# A nanobody against a biotin carboxyl carrier protein

We start with a nanobody resting against a patch of strands and loops on its target, the biotin carboxyl carrier protein of acetyl-CoA carboxylase from an Elusimicrobiota bacterium.

Target sequence: MISLEELKKYIDFLSTTDIEELEIVSPDGEKILLKRRELLNIPAPTQETLNVKKETIEAKIEQQTEEKKEFIITSPMVGKFLLSVSQDHPPFIFVGMKVKQGQKVAIIETMRMFRDVVSQKNGVVKKILVEDGQFVEYKQPLIVLELEEEEKEKV

Starting nanobody: QVQLQESGGGLVQAGGSLRLSCAASGSTSGILNYDWDRQAPGKQRELVATIDRDGDIYYADSVKGRFTISRDNAKNTVYLQMNSLKPEDTAVYYCNALKRLSPDDAENYWGQGTQVTVSS

Backbone model:
Amino acid sequence: MISLEELKKYIDFLSTTDIEELEIVSPDGEKILLKRRELLNIPAPTQETLNVKKETIEAKIEQQTEEKKEFIITSPMVGKFLLSVSQDHPPFIFVGMKVKQGQKVAIIETMRMFRDVVSQKNGVVKKILVEDGQFVEYKQPLIVLELEEEEKEKV
Amino acid sequence: QVQLQESGGGLVQAGGSLRLSCAASGSTSGILNYDWDRQAPGKQRELVATIDRDGDIYYADSVKGRFTISRDNAKNTVYLQMNSLKPEDTAVYYCNALKRLSPDDAENYWGQGTQVTVSS
């Protein structure tokens, strides 16, 4: 049985991407099918709960159906991934933090050089894919951002 | 699995132009962006240009104003138009695709590379 915490991760993943359907198959052969839904703000909802606030729910769904896009910050070089200037300092970022374009989010350390990792986008840190101190390769995915709406104006 | 096939490399005189193509095949859903990278002899591989799903584009400072990245979603193909080529642009050019696999995982896919040689 997939855990509730794991299921929430997949639901969040589906809601922040353009994937319409996700099927999870456990090693035991159990299947869970996740589909993009119009009404996700009511736990176990039915049509009976909609008769009171149908117009409000439809407006919220339209706002929520604007897809939130992701951007992945990757490593600009091989080296050791650092979330802070030292172990005695707070990390540059944490999950849920808003970051701005150009903001330093990490450092990559090589033998004699430090290279800042900066965000290319405005967004919210959704996940950090690597651990502090982990060796990373060129282009390795590091940080997932959930982007803000202003990005769609850059056609 | 994503497979990337570069083409369009070759020998060109300084000041000339080339257009590179990168055809993507296989499981291309979930690709967030495509990059062109290059590796000159004795140098580390470096980013040249990026195009994401929204069409947002980034260029290395060394190629801004001379190179243009674009894509054709119907053909799953990414292009790099290289103008005003310089001998310093001589390198193997690689196509790269970044694919989101799951909430916890993403992976890069690389092409085999195509040689660009700019003679003086």

Numbering runs sequentially along each chain, without an antibody scheme. Nothing here is measured: all structures and effects on binding are computed.

The nanobody's framework lies against target Tyr138, while its Asp35 and Asp37 pair with target Lys139. Its CDR1 and CDR3 loops cover target Ile72, and CDR2 offers aspartates to target Lys69 and Lys121. We change only the nanobody, comparing each variant with the best design so far, the template.

## Tyr58Asp and Arg100Leu

Tyr58 in CDR2 has no lasting contact. Arg100 in CDR3 forms a salt bridge with target Glu70 and leans on Val144. The pair of changes is predicted to be deleterious. The nanobody moves, Asp58 finds no partner, and Leu100 only grazes target Glu70 and Ile72. Losing the bridge is a plausible cost.

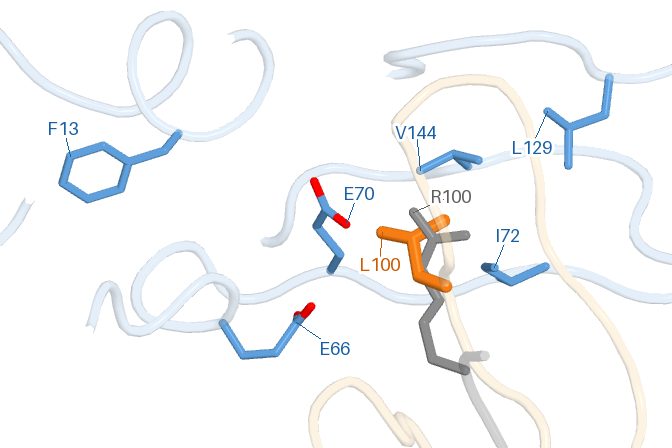
Arg100Leu near target Glu70, Ile72 and Val144, with the old side chain gray, the new one orange and target residues blue. Throughout, dashed lines are the polar contacts of just the one model drawn; the text follows the consensus of the predictions, so the two can differ.

## Ser102Ile

Ser102, in CDR3, has no regular partner on the target. With isoleucine here, the modelled interaction gets weaker. Ile102 finds none either, but the nanobody repositions and its Arg100 leaves target Val144, so the effect may be indirect.

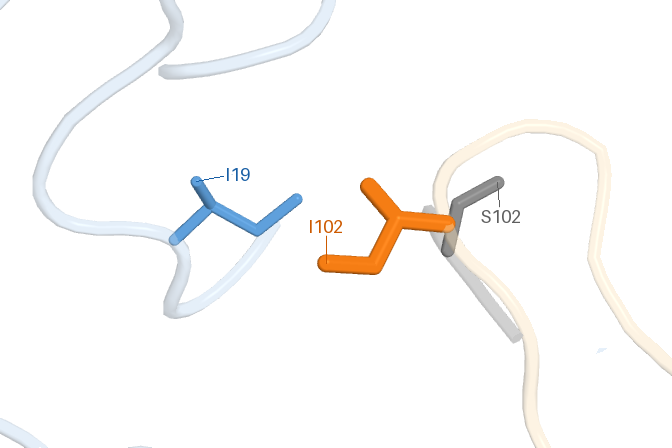
Ser102Ile near target Ile19, with the old binder laid onto the new pose.

## Asp54Gly and Ala106Ile

Asp54 in CDR2 pairs with target Lys69, and Ala106 in CDR3 rests on target Pro141. This variant is expected to be a weaker binder. Ile106 additionally reaches target Ile72, but glycine abandons the lysine and the nanobody sits differently. The added nonpolar contact apparently cannot offset the disruption.

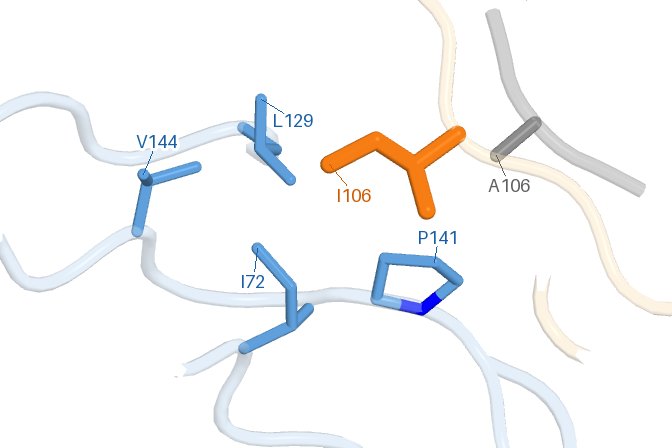
Ala106Ile among target Ile72, Leu129, Pro141 and Val144.

## Tyr58Phe and Leu98Ile

Tyr58 has no fixed partner, whereas Leu98 in CDR3 lies against target Ile72. Together, these conservative changes are predicted to destabilize the complex severely. No reliable arrangement emerges, so we have no new contacts to read. Perhaps position 98 is sensitive to where its side chain branches.

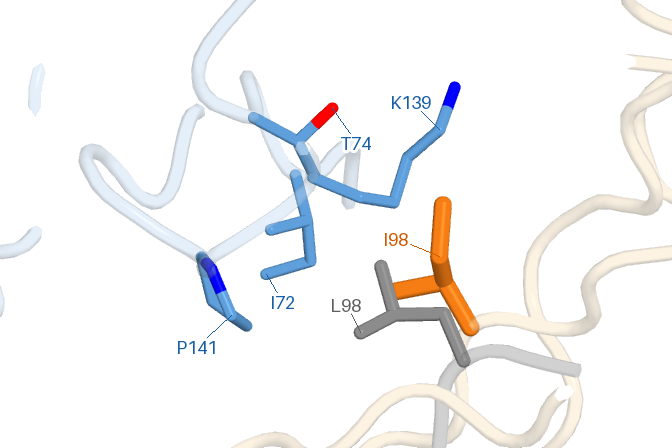
Leu98Ile with target Ile72, Thr74, Lys139 and Pro141.

## Leu32Val, Arg100Tyr and Asp104Tyr

Leu32 in CDR1 touches target Ile72, while CDR3's Arg100 and Asp104 bridge to target Glu70 and Lys127. The variant is predicted to bind far more weakly. It cannot be placed with confidence. Tyrosine can replace neither charge, which may be the reason.

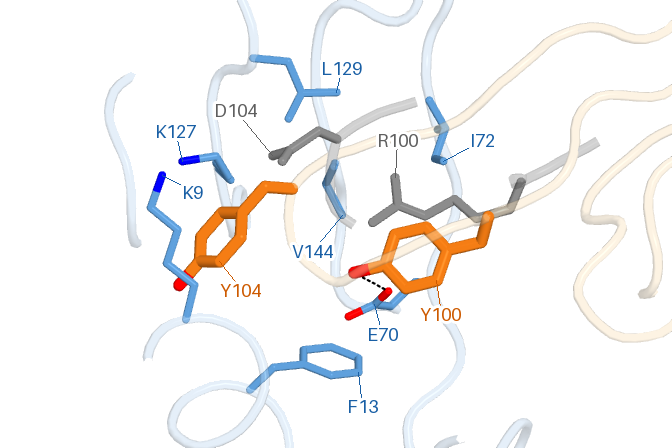
Arg100Tyr and Asp104Tyr near target Glu70, Ile72, Lys127 and Val144.

## Asn96Asp and Asn108Leu

In CDR3, Asn96 brushes target Lys139, and Asn108 hydrogen-bonds to that lysine's backbone. The modelled interaction gets weaker. Asp96 gains a salt bridge to the lysine, while Leu108 stays against it without the hydrogen bond. With the nanobody's Asp35 and Asp37 already there, another negative charge may be one too many.

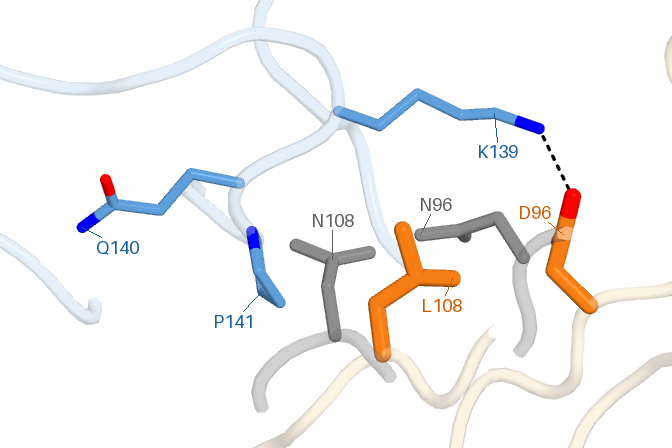
Asn96Asp and Asn108Leu beside target Lys139, Gln140 and Pro141.

## Asp52Glu and Ser102Leu

Asp52 in CDR2 pairs with target Lys121, and Ser102 is unengaged. These changes are predicted to be neutral, so the template stays. The longer Glu52 keeps the bridge and reaches target Phe71, and Leu102 meets target Ile61. However, the nanobody shifts and its Asp54 loses target Lys69, so gains and losses may cancel.

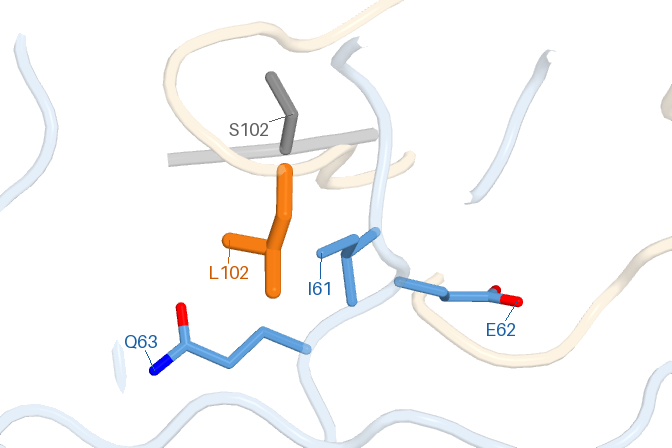
Ser102Leu near target Ile61, Glu62 and Gln63, with the old binder laid onto the new pose.

## Tyr58Ser and Asn108Ser

Tyr58 makes no consistent contact, while Asn108 holds the backbone of target Lys139. Predicted binding is about unchanged, and we keep the template. Ser58 is unengaged and Ser108 loses the hydrogen bond, but the nanobody resettles with its Leu98 against target Thr74 and Pro141. That bond therefore looks dispensable.

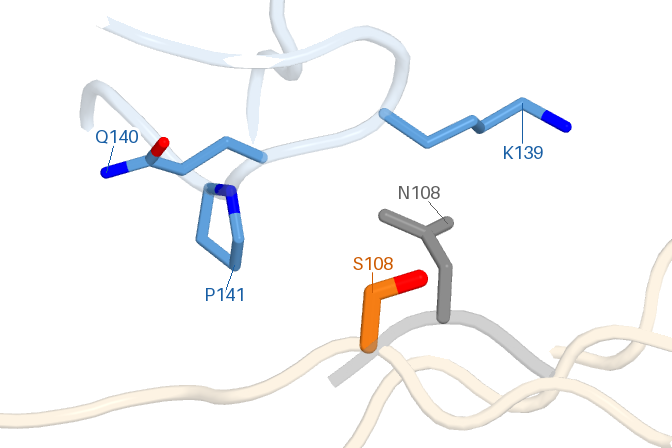
Asn108Ser beside target Lys139, Gln140 and Pro141.

## Leu32Thr and Asp54Asn

Leu32 sits against target Ile72, and Asp54 bridges to target Lys69. The combination is predicted to be beneficial and becomes the template. Thr32 touches both target Glu70 and Ile72, and Asn54 stays against the lysine without a charge. The nanobody's Asn33 now meets target Phe71 and hydrogen-bonds to the backbone of Ile72, and its Gly30 bonds to target Asp18. A closer CDR1 fit may explain the gain, though neither change is tested alone.

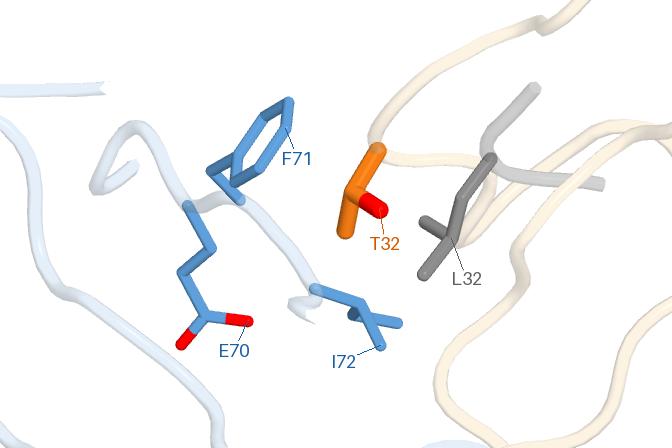
Leu32Thr against target Glu70, Phe71 and Ile72.

## Ser29Ala, Arg53Asp and Asn96Ser

In this template, CDR1's Ser29 touches target Asp18 and Ile19, CDR2's Arg53 bridges to target Asp18 and Glu67, and Asn96 rests on target Lys139. The variant is expected to be a much weaker binder. Ala29 and Asp53 lose their contacts, Ser96 scarcely reaches the lysine, and Thr32 comes off the target. Reversing a charge that faces acidic residues is a likely contributor.

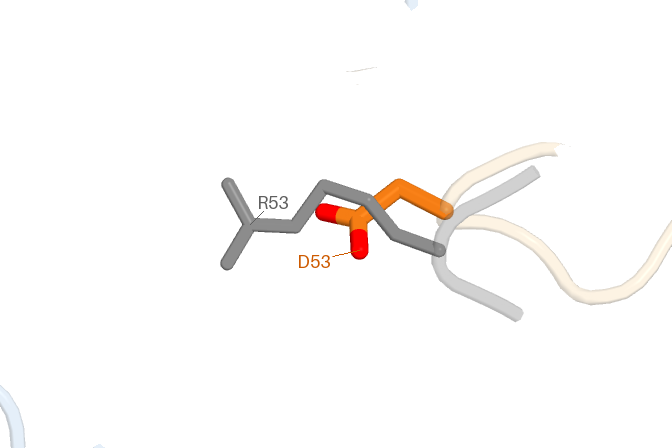
Arg53Asp, with the old binder laid onto the new pose and no target residue close enough to draw.

## Asp56Val, Ile57Leu and Tyr58Phe

Along CDR2, Asp56 makes a backbone hydrogen bond with target Lys121, Ile57 skims that lysine, and Tyr58 now touches target Gln120. The changes are predicted to be strongly deleterious. No dependable complex is modelled. An entirely hydrophobic stretch may suit this polar loop of the target poorly.

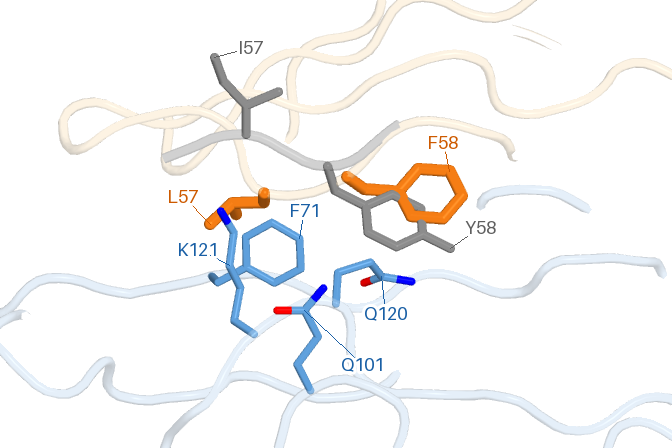
Ile57Leu and Tyr58Phe near target Phe71, Gln120 and Lys121, with the variant laid onto the earlier design's pose.

## Ile57Val, Ser102His and Asp105Met

Ile57, Ser102 and CDR3's Asp105 lightly touch target Lys121, Phe13 and Leu129, respectively. The result is predicted to be neutral, leaving the template in place. Val57 and Met105 remain marginal and His102 has no partner, which fits their peripheral locations.

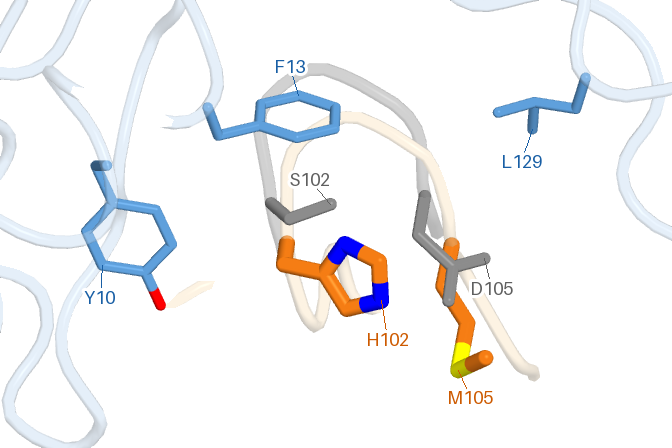
Ser102His and Asp105Met near target Tyr10, Phe13 and Leu129.

## Asn33Gln

Asn33 in CDR1 lies against target Phe71 and hydrogen-bonds to the backbone of Ile72. This single change is predicted to stabilize the complex, and we carry it forward. Gln33 keeps both interactions and also nestles against target Ile72. Its extra methylene probably improves the fit while preserving the amide's bond to the strand.

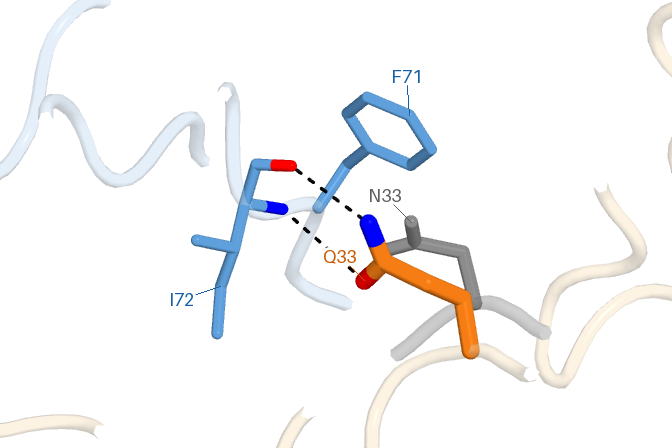
Asn33Gln against target Phe71 and Ile72.

## Ser29Arg, Tyr58Leu and Leu98Ile

Ser29 contacts target Ile19, Tyr58 contacts target Gln120, and Leu98 spans target Ile72 and Thr74. The modelled interaction gets much weaker. Arg29 only grazes target Ser15 and Thr16, Leu58 keeps Gln120, and Ile98 loses Thr74. Isoleucine at 98 again accompanies a large predicted loss, suggesting that leucine's shape matters.

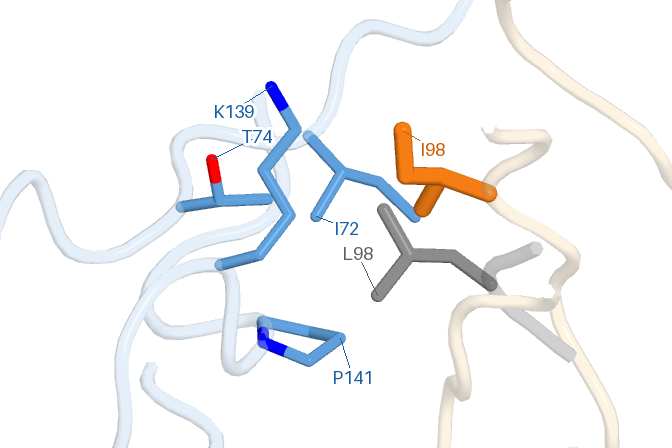
Leu98Ile with target Ile72, Thr74, Lys139 and Pro141.

## Gly30Trp, Leu98Phe and Asp104Tyr

Gly30 in CDR1 makes a backbone hydrogen bond with target Asp18, Leu98 covers target Ile72 and Thr74, and Asp104 pairs with target Lys9 and Lys127. The variant is predicted to bind much more weakly. Its placement is too uncertain to interpret, but aromatic bulk and the lost charge are both suspects.

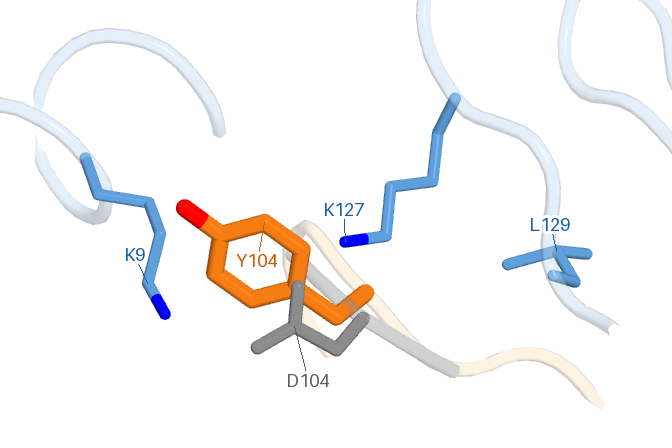
Asp104Tyr near target Lys9, Lys127 and Leu129, with the variant laid onto the earlier design's pose.

## Ser29Arg, Ile57Thr and Tyr58Asn

Ser29 touches target Ile19, Ile57 skims target Lys121, and Tyr58 leans on target Gln120. This variant is expected to be a stronger binder and becomes the template. Arg29 has no lasting contact and Thr57 stays marginal, but Asn58 hydrogen-bonds to target Lys121 and the backbone of Gln120. An amide both donates and accepts hydrogen bonds, making Asn58 the likeliest contributor, although it is not isolated.

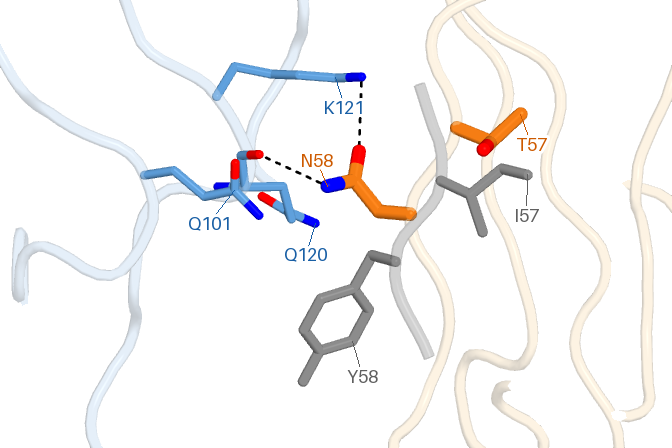
Ile57Thr and Tyr58Asn beside target Gln101, Gln120 and Lys121.

## Arg29Lys, Asp35His and Thr57Asn

Arg29 and Thr57 have little or no contact, while Asp35 in CDR1 bridges to target Lys139. The changes are predicted to destabilize the complex greatly. No trustworthy arrangement appears. We might suspect His35, which removes a negative charge from a central salt bridge.

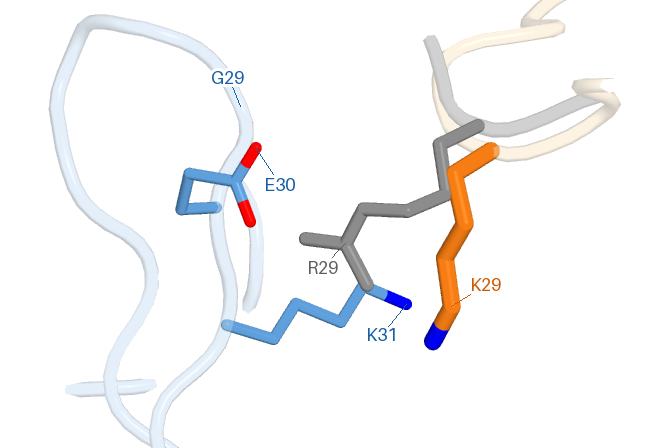
Arg29Lys near target Gly29, Glu30 and Lys31, with the variant laid onto the earlier design's pose.

## Arg53Tyr, Asn54Leu and Arg100Met

Arg53 touches target Lys69, and Asn54 hydrogen-bonds to it. Arg100 bridges to target Glu70 and covers Ile72 and Val144. The combination is predicted to be highly deleterious. Tyr53 and Met100 preserve the packing, but the salt bridge disappears and Leu54 loses the lysine. Packing alone seems a poor substitute for these polar interactions.

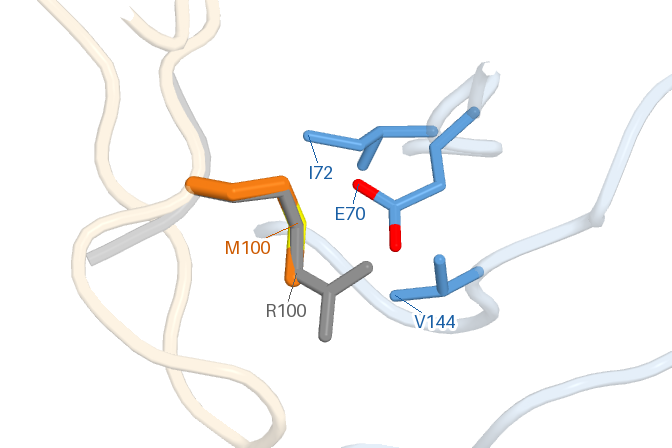
Arg100Met near target Glu70, Ile72 and Val144, with the old binder laid onto the new pose.

## What this target wants

The best design carries Ser29Arg, Leu32Thr, Asn33Gln, Asp54Asn, Ile57Thr and Tyr58Asn. It is predicted to bind far more tightly than the starting nanobody, with a confidently modelled interface.

Final nanobody: QVQLQESGGGLVQAGGSLRLSCAASGSTRGITQYDWDRQAPGKQRELVATIDRNGDTNYADSVKGRFTISRDNAKNTVYLQMNSLKPEDTAVYYCNALKRLSPDDAENYWGQGTQVTVSS

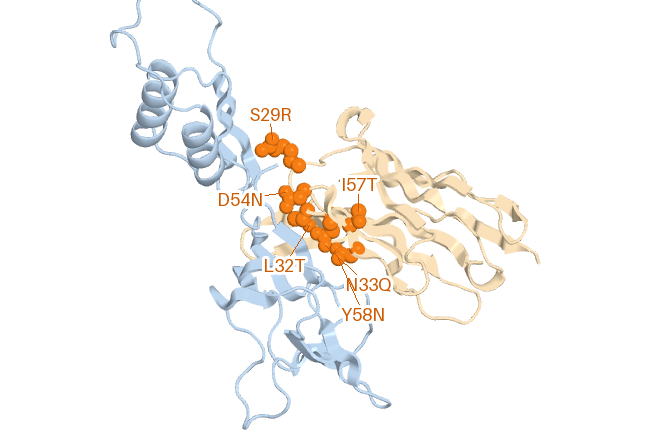
The whole final complex, with the target pale blue, the binder pale orange and side chains that differ from the start as orange spheres.

Along the target strand from Glu70 to Thr74, the predictions favor a close fit: the nanobody's small polar Thr32, Gln33 bonding to the backbone, and Leu98 for nonpolar cover. In CDR2, they favor amides, with Asn54 facing target Lys69 and Asn58 facing target Gln120 and Lys121.

They also favor keeping the nanobody's complementary charges: Asp35 and Asp37 at target Lys139, an acid at 52 for target Lys121, Arg100 at target Glu70, and Asp104 at target Lys127. The framework contacts around target Tyr138 persist, but are never varied.

The predictions argue against reshaping Leu98, reversing the charge of Arg53, making positions 56 to 58 hydrophobic, or trading salt bridges for hydrophobic bulk. Most of this evidence comes from combined changes, and among the predicted gains only Gln33 is established by itself.